The target is a DUF4325 domain-containing protein from Leuconostoc, and the sequence used may be a single domain of it. Its binding site is formed by two loops and the neighbouring helices, and is approached by an 85-residue helical minibinder. Every structure and every effect on binding described here is computed rather than measured.

Target sequence: MIVYVHDIVEDSFSPIFGKLLWQEVEKNGNVVRESEITLDFYGIDGFTTLFFNAMFIEIKEKYAKEQALKIIDKIIIKNIGDNDVKTFYRSQRGIKSKIDPENV

Starting binder: SIDEEILDIFDELMELIFSEKPENYVPEIAELMEELGRKLKQIGKTSSVYQHIKHLLQKLKRRMERKPDSNPEILKLVKKLIASI

This is the structural model for those sequences.
Amino acid sequence: MIVYVHDIVEDSFSPIFGKLLWQEVEKNGNVVRESEITLDFYGIDGFTTLFFNAMFIEIKEKYAKEQALKIIDKIIIKNIGDNDVKTFYRSQRGIKSKIDPENV
Amino acid sequence: SIDEEILDIFDELMELIFSEKPENYVPEIAELMEELGRKLKQIGKTSSVYQHIKHLLQKLKRRMERKPDSNPEILKLVKKLIASI
């Protein structure tokens, strides 16, 4: 499935919009059954770790450990600038550590 | 690395600014902004991290200026930091 981030979020800072992004992903399809979940960032930049943390927390809160990790690994980011890529993976590493502290 | 230190300071700053009651953290926010400013001056304007954080600070300023419920003391600190770097 493909989700166009700029169509969903009004700003790249607020945790409210990080949460909203994941809620809209869940409305677009069955994240458990999907092989890939593409987030397309065309037209929006300047993301905070706070934004991505809120998105990942939605996954952590809804799914059991093994399923949450599988869903996170399906996320593909496209059309995203290098600094926002770094921010995304900083947040992803952080949430994976909280989900599975023994596998850090 | 100084890059990771800058990113960690910025992350903590965002946690406080977007908390439920950021007015309770104004002294801590001011201290973090001073430290962030010192480190940004140290790595210099040619650093990609410097340009990235400056871009984010400018976006934060514009965002706070649009929102009538923004804390005026925190907005003043954001403006001061942008001007100093």

On the target, one loop carries Asp11 and Phe13, and the other Asp45, Gly46 and Thr48. The helices contribute Pro15, Thr49, Leu50, Asn83 and Arg90. The binder presents its first and third helices to this surface. Edits always refer to the binder, and each mutant is made from and compared with the current lead, initially the starting design.

## Mutant 1

The binder is changed by Leu7Tyr+Glu15Phe+Leu56Arg. Leu7 rests on target Arg90, Glu15 grazes target Leu50, and Leu56 lies against target Phe13 and Gly46. What follows for predicted binding is severe impairment. No reliable pose emerges. Burying a charge at position 56 is a plausible cause, though either new ring could contribute.

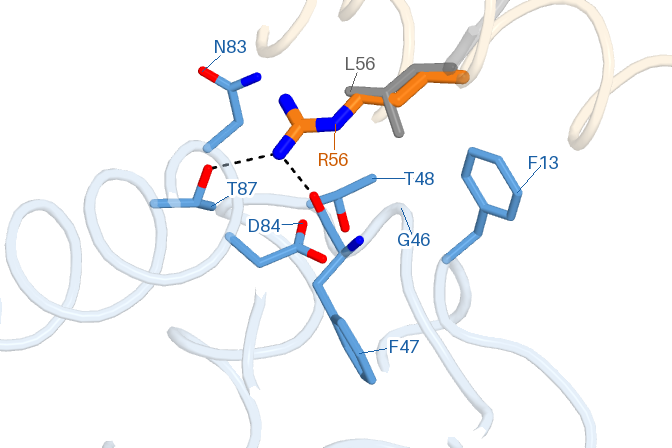
Leu56Arg near target Phe13, Gly46 and Thr48, with the old side chain gray, the new one orange and target residues blue. In every panel, a dashed line is a polar contact in that particular model; the discussion ignores those that don't recur across predictions.

## Mutant 2

Phe18Leu shrinks a side chain that touches target Phe13, Pro15 and Leu50. Predicted binding is essentially unaffected. Leucine keeps only Phe13, but new contacts elsewhere, including binder Glu15 against target Leu50, may compensate. The lead retains Phe18.

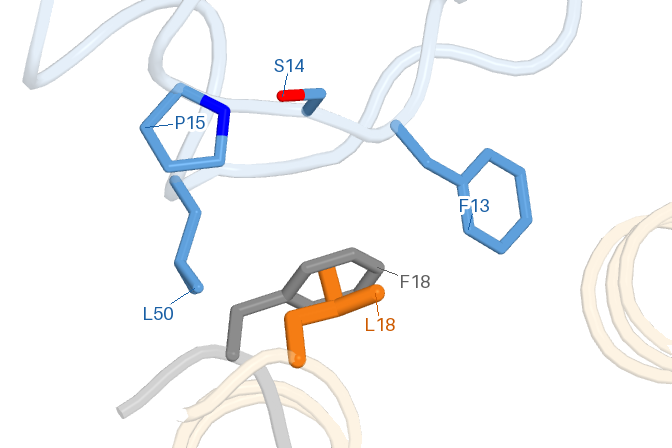
Phe18Leu beside target Phe13, Pro15 and Leu50.

## Mutant 3

Phe10Ile replaces a ring that only brushes target Phe13 and Thr48. Set against the current lead, its predicted affinity comes out far behind. Isoleucine makes no lasting target contact. So small a lost contact hardly explains the result, and the ring may also support the binder's own packing.

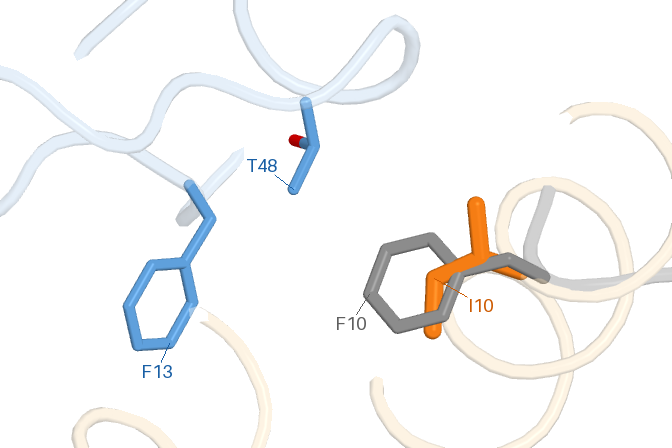
Phe10Ile beside target Phe13 and Thr48.

## Mutant 4

Phe10Ile returns in Phe10Ile+Lys59Pro+Arg63Ser. Lys59 touches target Phe13 and bonds to target Asp45, while Arg63 pairs with target Asp11. The combination is predicted to be highly detrimental. Pro59 and Ser63 both touch Phe13, but the two salt bridges disappear, and proline may distort the helix. Since Phe10Ile alone does comparable harm, their cost is unresolved.

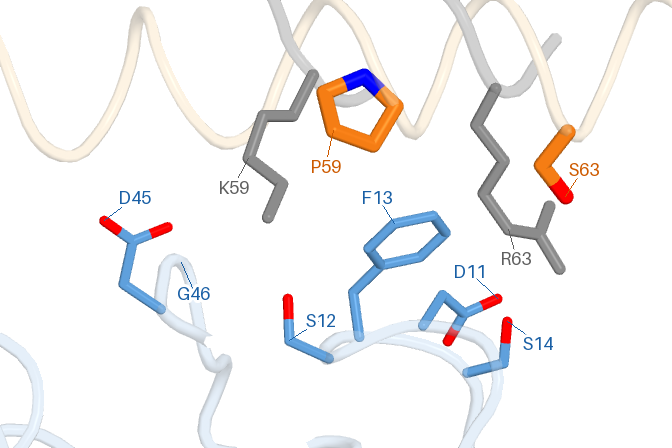
Lys59Pro and Arg63Ser near target Asp11, Phe13 and Asp45.

## Mutant 5

His52Thr alters the residue lying against target Asn83. By the model's reckoning, this mutant is a much weaker binder. Threonine keeps that contact and even adds a hydrogen bond, while binder Met14 loses target Thr48. The contacts offer no clear explanation, but an extra hydrogen bond evidently guarantees nothing.

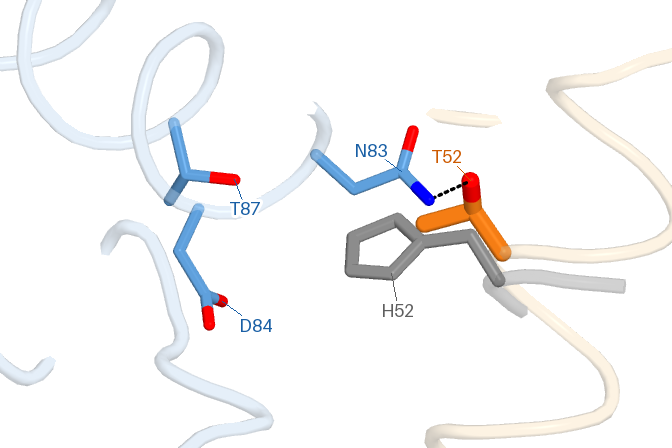
His52Thr near target Asn83, Asp84 and Thr87.

## Mutant 6

The binder is changed by His55Ile, where histidine hydrogen-bonds to target Asp45. The predicted consequence is impaired binding. Isoleucine has no persistent contact with the target, perhaps because its branched shape reaches this loop less readily than a flat ring.

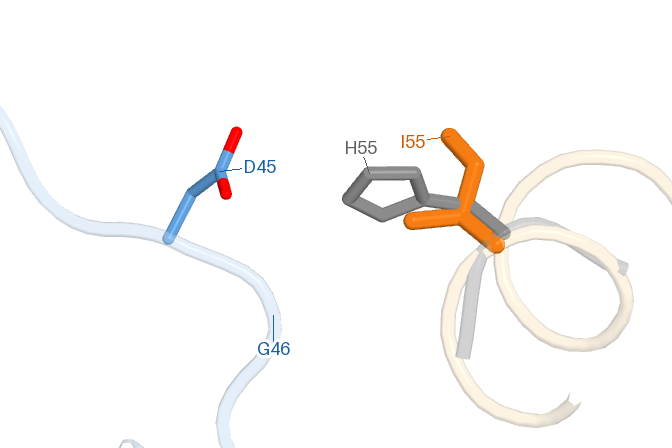
His55Ile beside target Asp45 and Gly46.

## Mutant 7

Asp8Tyr replaces an acid that forms a salt bridge with target Arg90. The prediction is poorer binding. Tyrosine finds no stable partner, and binder Glu4 also loses its bridge to Arg90, suggesting that this arginine favors negative charge nearby.

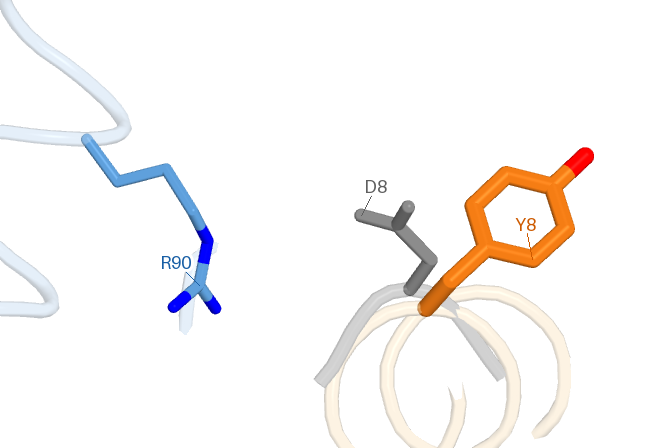
Asp8Tyr beside target Arg90.

## Mutant 8

In Glu34Asp+Arg63Ile, Glu34 has no regular target contact, whereas Arg63 forms a salt bridge with target Asp11. Predicted affinity comes out ahead, and this mutant becomes the current lead. Ile63 lies against target Asp11 and Phe13, and binder Phe10, Met14 and Phe18 gain contacts with target Phe13, Leu50 and Ser14, respectively. Asp34 stays off the interface. Closer nonpolar packing probably outweighs the lost bridge, although neither edit is tested alone.

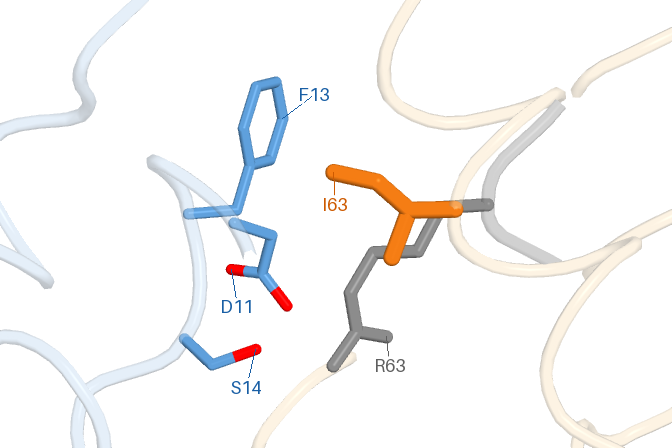
Arg63Ile near target Asp11, Phe13 and Ser14.

## Mutant 9

Lys41Asn changes a second-helix residue that does not engage the target. It is predicted to be neutral for binding. Asparagine makes no contact either, which probably explains the indifference, and the edit is not kept.

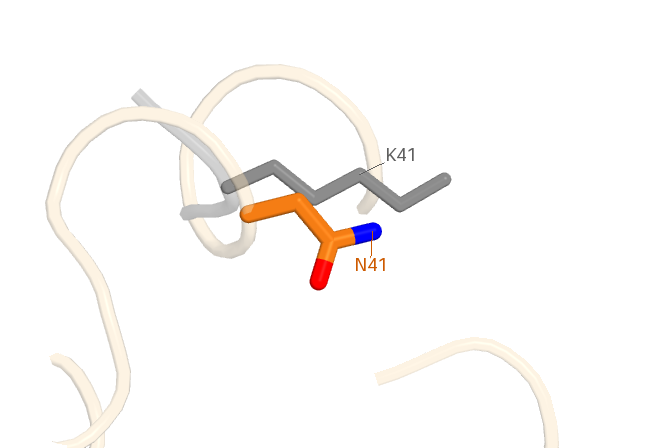
Lys41Asn, with no target residue close enough to draw.

## Mutant 10

Glu15Gln+His55Gln+Leu60Ser alters three contacts. Glu15 grazes target Leu50, His55 now only skims target Asp45 and Gly46, and Leu60 rests on target Phe13. The model rates this mutant a far weaker binder. Gln15 settles against Leu50, but Gln55 disengages, Ser60 scarcely reaches Phe13, and binder Phe10 and Met14 lose contacts. Thinner nonpolar cover around Phe13 is a likely contributor.

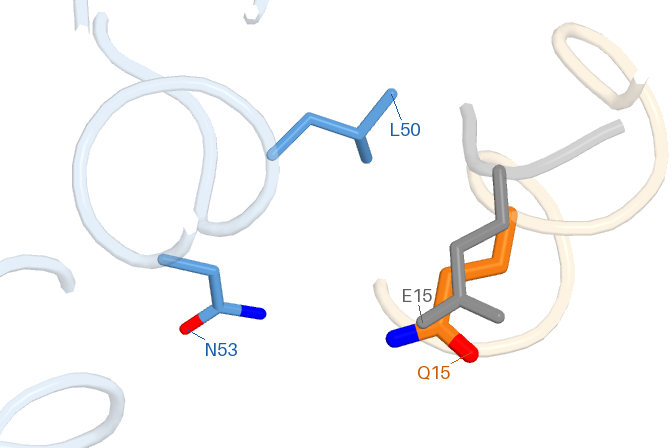
Glu15Gln near target Leu50 and Asn53.

## Mutant 11

The binder is changed by Phe18Trp+Leu56Ala+Lys67Ile. Phe18 touches target Phe13, Ser14, Pro15 and Leu50, and Leu56 meets target Phe13 and Gly46. The loop residue Lys67 bonds to target Asp11 and Ser14. Predicted binding is heavily impaired, and the model cannot place the binder with confidence. Crowding at 18, a cavity at 56 and lost polar bonds at 67 are all possible causes.

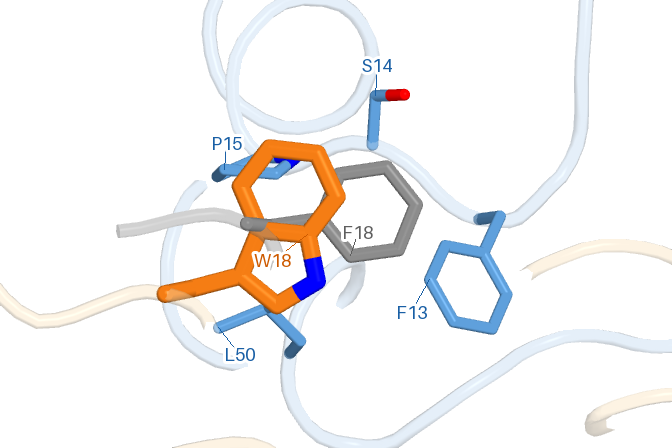
Phe18Trp among target Phe13, Ser14, Pro15 and Leu50.

## Mutant 12

His55Phe replaces the histidine that skims target Asp45 and Gly46. The prediction is improved binding, making this mutant the current lead. Phenylalanine lies against Gly46, whose lack of a side chain leaves the backbone accessible. Given the result with isoleucine, a flat ring seems to matter more than hydrophobicity alone.

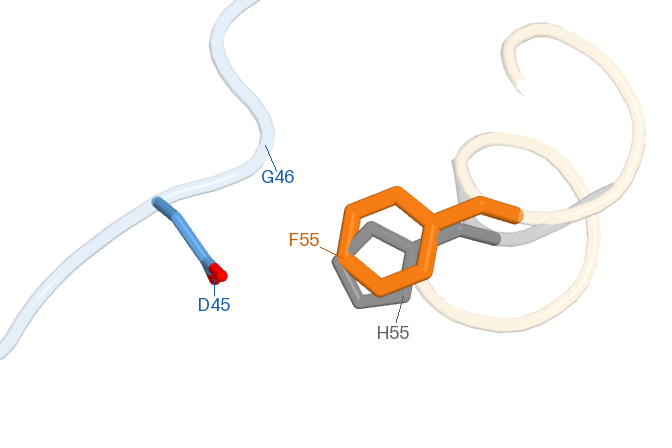
His55Phe beside target Asp45 and Gly46.

## Mutant 13

Phe10Leu+Phe18Tyr+Leu56Asp changes three residues that all touch target Phe13, with Phe18 also reaching target Leu50 and Leu56 target Gly46. Predicted affinity falls far behind the current lead, with no dependable pose. A carboxylate at 56 probably suits this nonpolar patch poorly, though losing the Phe10 ring or adding a hydroxyl at 18 may also matter.

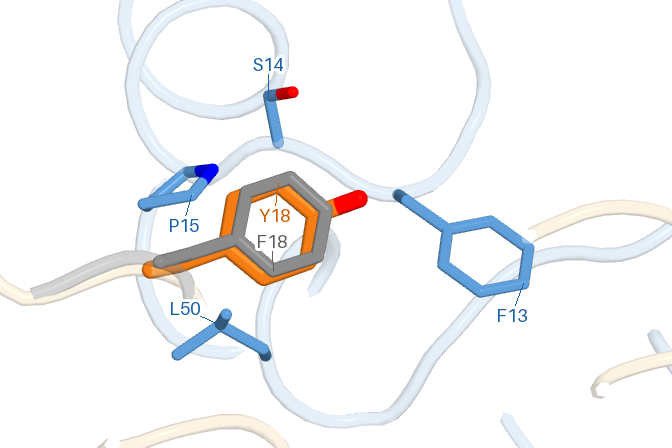
Phe18Tyr, laid onto the earlier design's pose, near target Phe13, Pro15 and Leu50.

## Mutant 14

In Asp11Ser+Glu15Leu+Phe18Trp, binder Asp11 hydrogen-bonds to target Thr49 and pairs with target Arg90, while Glu15 and Phe18 border target Leu50. The combination is expected to be strongly detrimental. The binder's position becomes uncertain. Serine cannot form the salt bridge and tryptophan may be too bulky, but their effects cannot be separated.

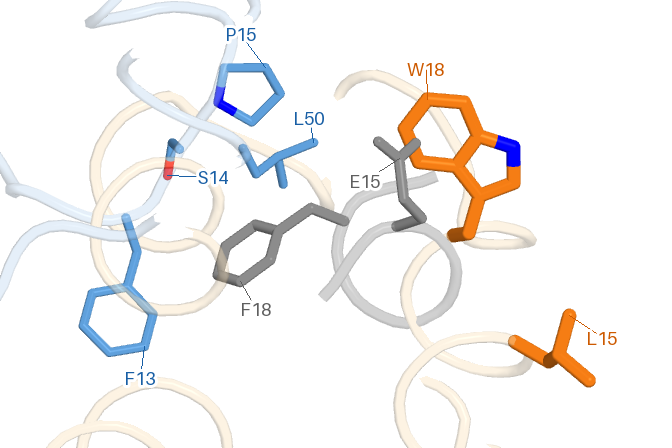
Phe18Trp and Glu15Leu, laid onto the earlier design's pose, near target Phe13, Pro15 and Leu50.

## Mutant 15

Lys21His+Tyr25Lys alters a loop residue and a second-helix residue, neither in sustained contact with the target. By the model's reckoning, the mutant binds about as well as the current lead. Both replacements also stay off the interface, and neither is carried forward.

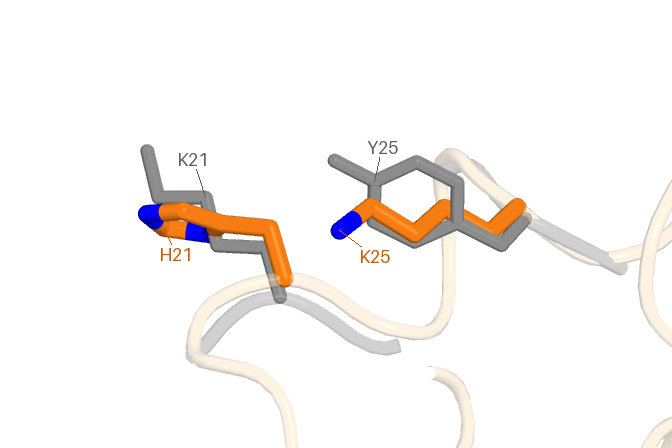
Lys21His and Tyr25Lys, with no target residue close enough to draw.

## Mutant 16

The binder is changed by Leu7Thr+Arg38Glu+Lys61Val, of which only Leu7 touches the target, at Arg90. Predicted binding is enhanced, and this becomes the current lead. Thr7 keeps the Arg90 contact and the other two make none, so contacts do not explain the gain. Altered charge or internal packing might, but no single edit can be credited.

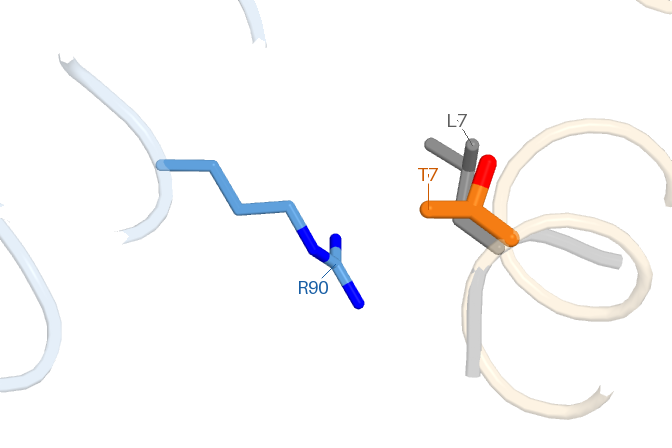
Leu7Thr beside target Arg90.

## Mutant 17

In Glu15Val+Leu60Trp, Glu15 now rests on target Leu50, and Leu60 on target Phe13. The prediction is poorer binding. Valine hardly reaches Leu50, and although tryptophan still touches Phe13, binder Lys67 loses its hydrogen bond to target Ser14. The larger ring may displace its neighbours without adding useful contact.

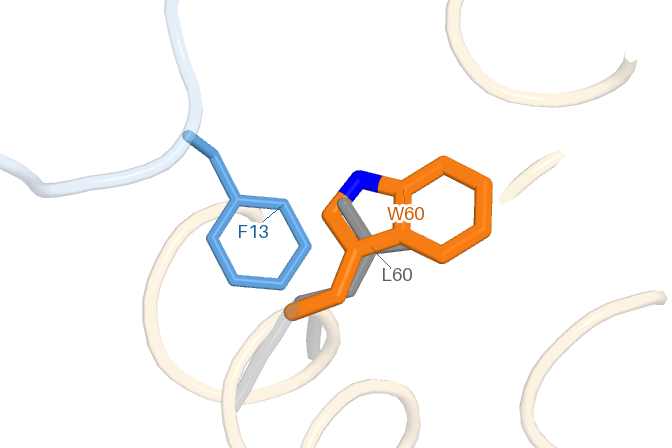
Leu60Trp beside target Phe13.

## Mutant 18

Thr7Asp+Leu56Ile changes the threonine against target Arg90 and the leucine against target Phe13 and Gly46. Predicted affinity comes out far behind. Asp7 only grazes target Lys86 and Arg90, while Ile56 trades Phe13 for target Thr48. Binder Lys59 and Lys67 both lose their salt bridges, suggesting a shifted interface, possibly caused by the different branching of isoleucine.

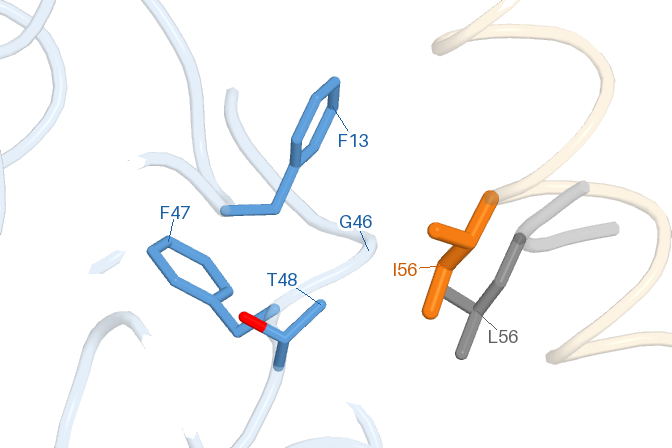
Leu56Ile near target Phe13, Gly46 and Thr48.

## Mutant 19

In Asp8Glu+Leu56Arg, Asp8 pairs with target Arg90, and Leu56 again sits against target Phe13 and Gly46. The pair is predicted to be highly detrimental, and no credible pose is found. Because Asp8Glu preserves charge, the bulky, charged Arg56 is the likelier cause, as also suspected in mutant 1.

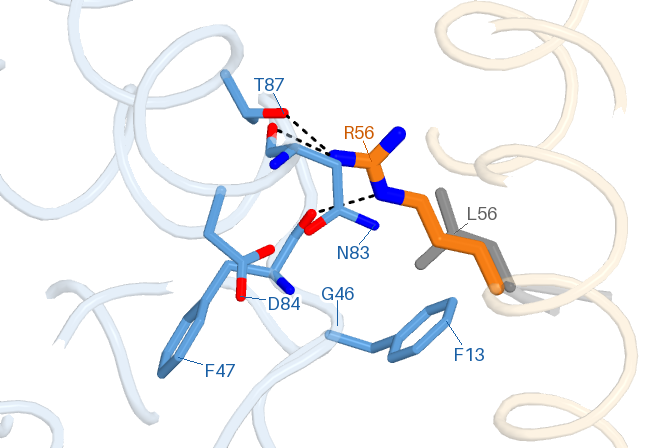
Leu56Arg near target Phe13, Gly46 and Asn83.

## The resulting design

The best design is mutant 16, which carries Leu7Thr+Glu34Asp+Arg38Glu+His55Phe+Lys61Val+Arg63Ile. It is predicted to bind far better than the starting design, with a confidently modelled interface.

Final binder: SIDEEITDIFDELMELIFSEKPENYVPEIAELMDELGEKLKQIGKTSSVYQHIKFLLQKLVRIMERKPDSNPEILKLVKKLIASI

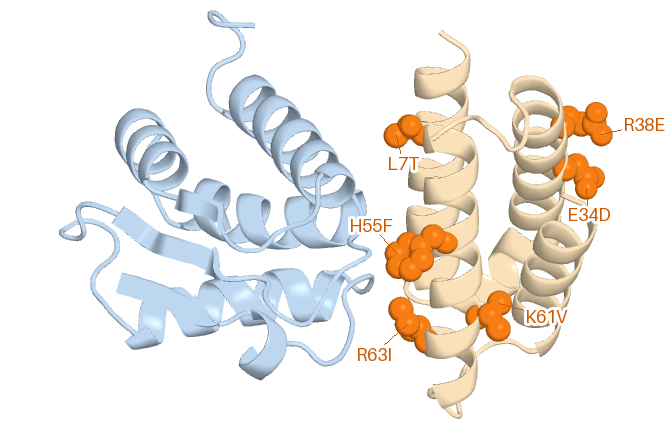
The final complex, with the target pale blue, the binder pale orange and side chains that differ from the start as orange spheres.

The predictions favor a close-fitting nonpolar shell around target Phe13, supplied by binder Met14, Phe18, Leu56, Leu60 and Ile63, with Phe10 retained in support. Position 18 tolerates leucine. Every mutant replacing Leu56 fares far worse, although each carries other edits. Binder position 55 favors a flat aromatic ring against target Gly46, and position 52 prefers histidine to threonine beside target Asn83.

Around this centre, the favored design matches the target's charges. Binder Asp8 and Asp11 face target Arg90, while binder Lys59 and Lys67 pair with target Asp45 and Asp11, respectively. The predictions argue against removing the acid at position 8 or placing isoleucine at 10 or 55. Less directly, they discourage charge at 56, tryptophan at 18, and much smaller or larger side chains at 60.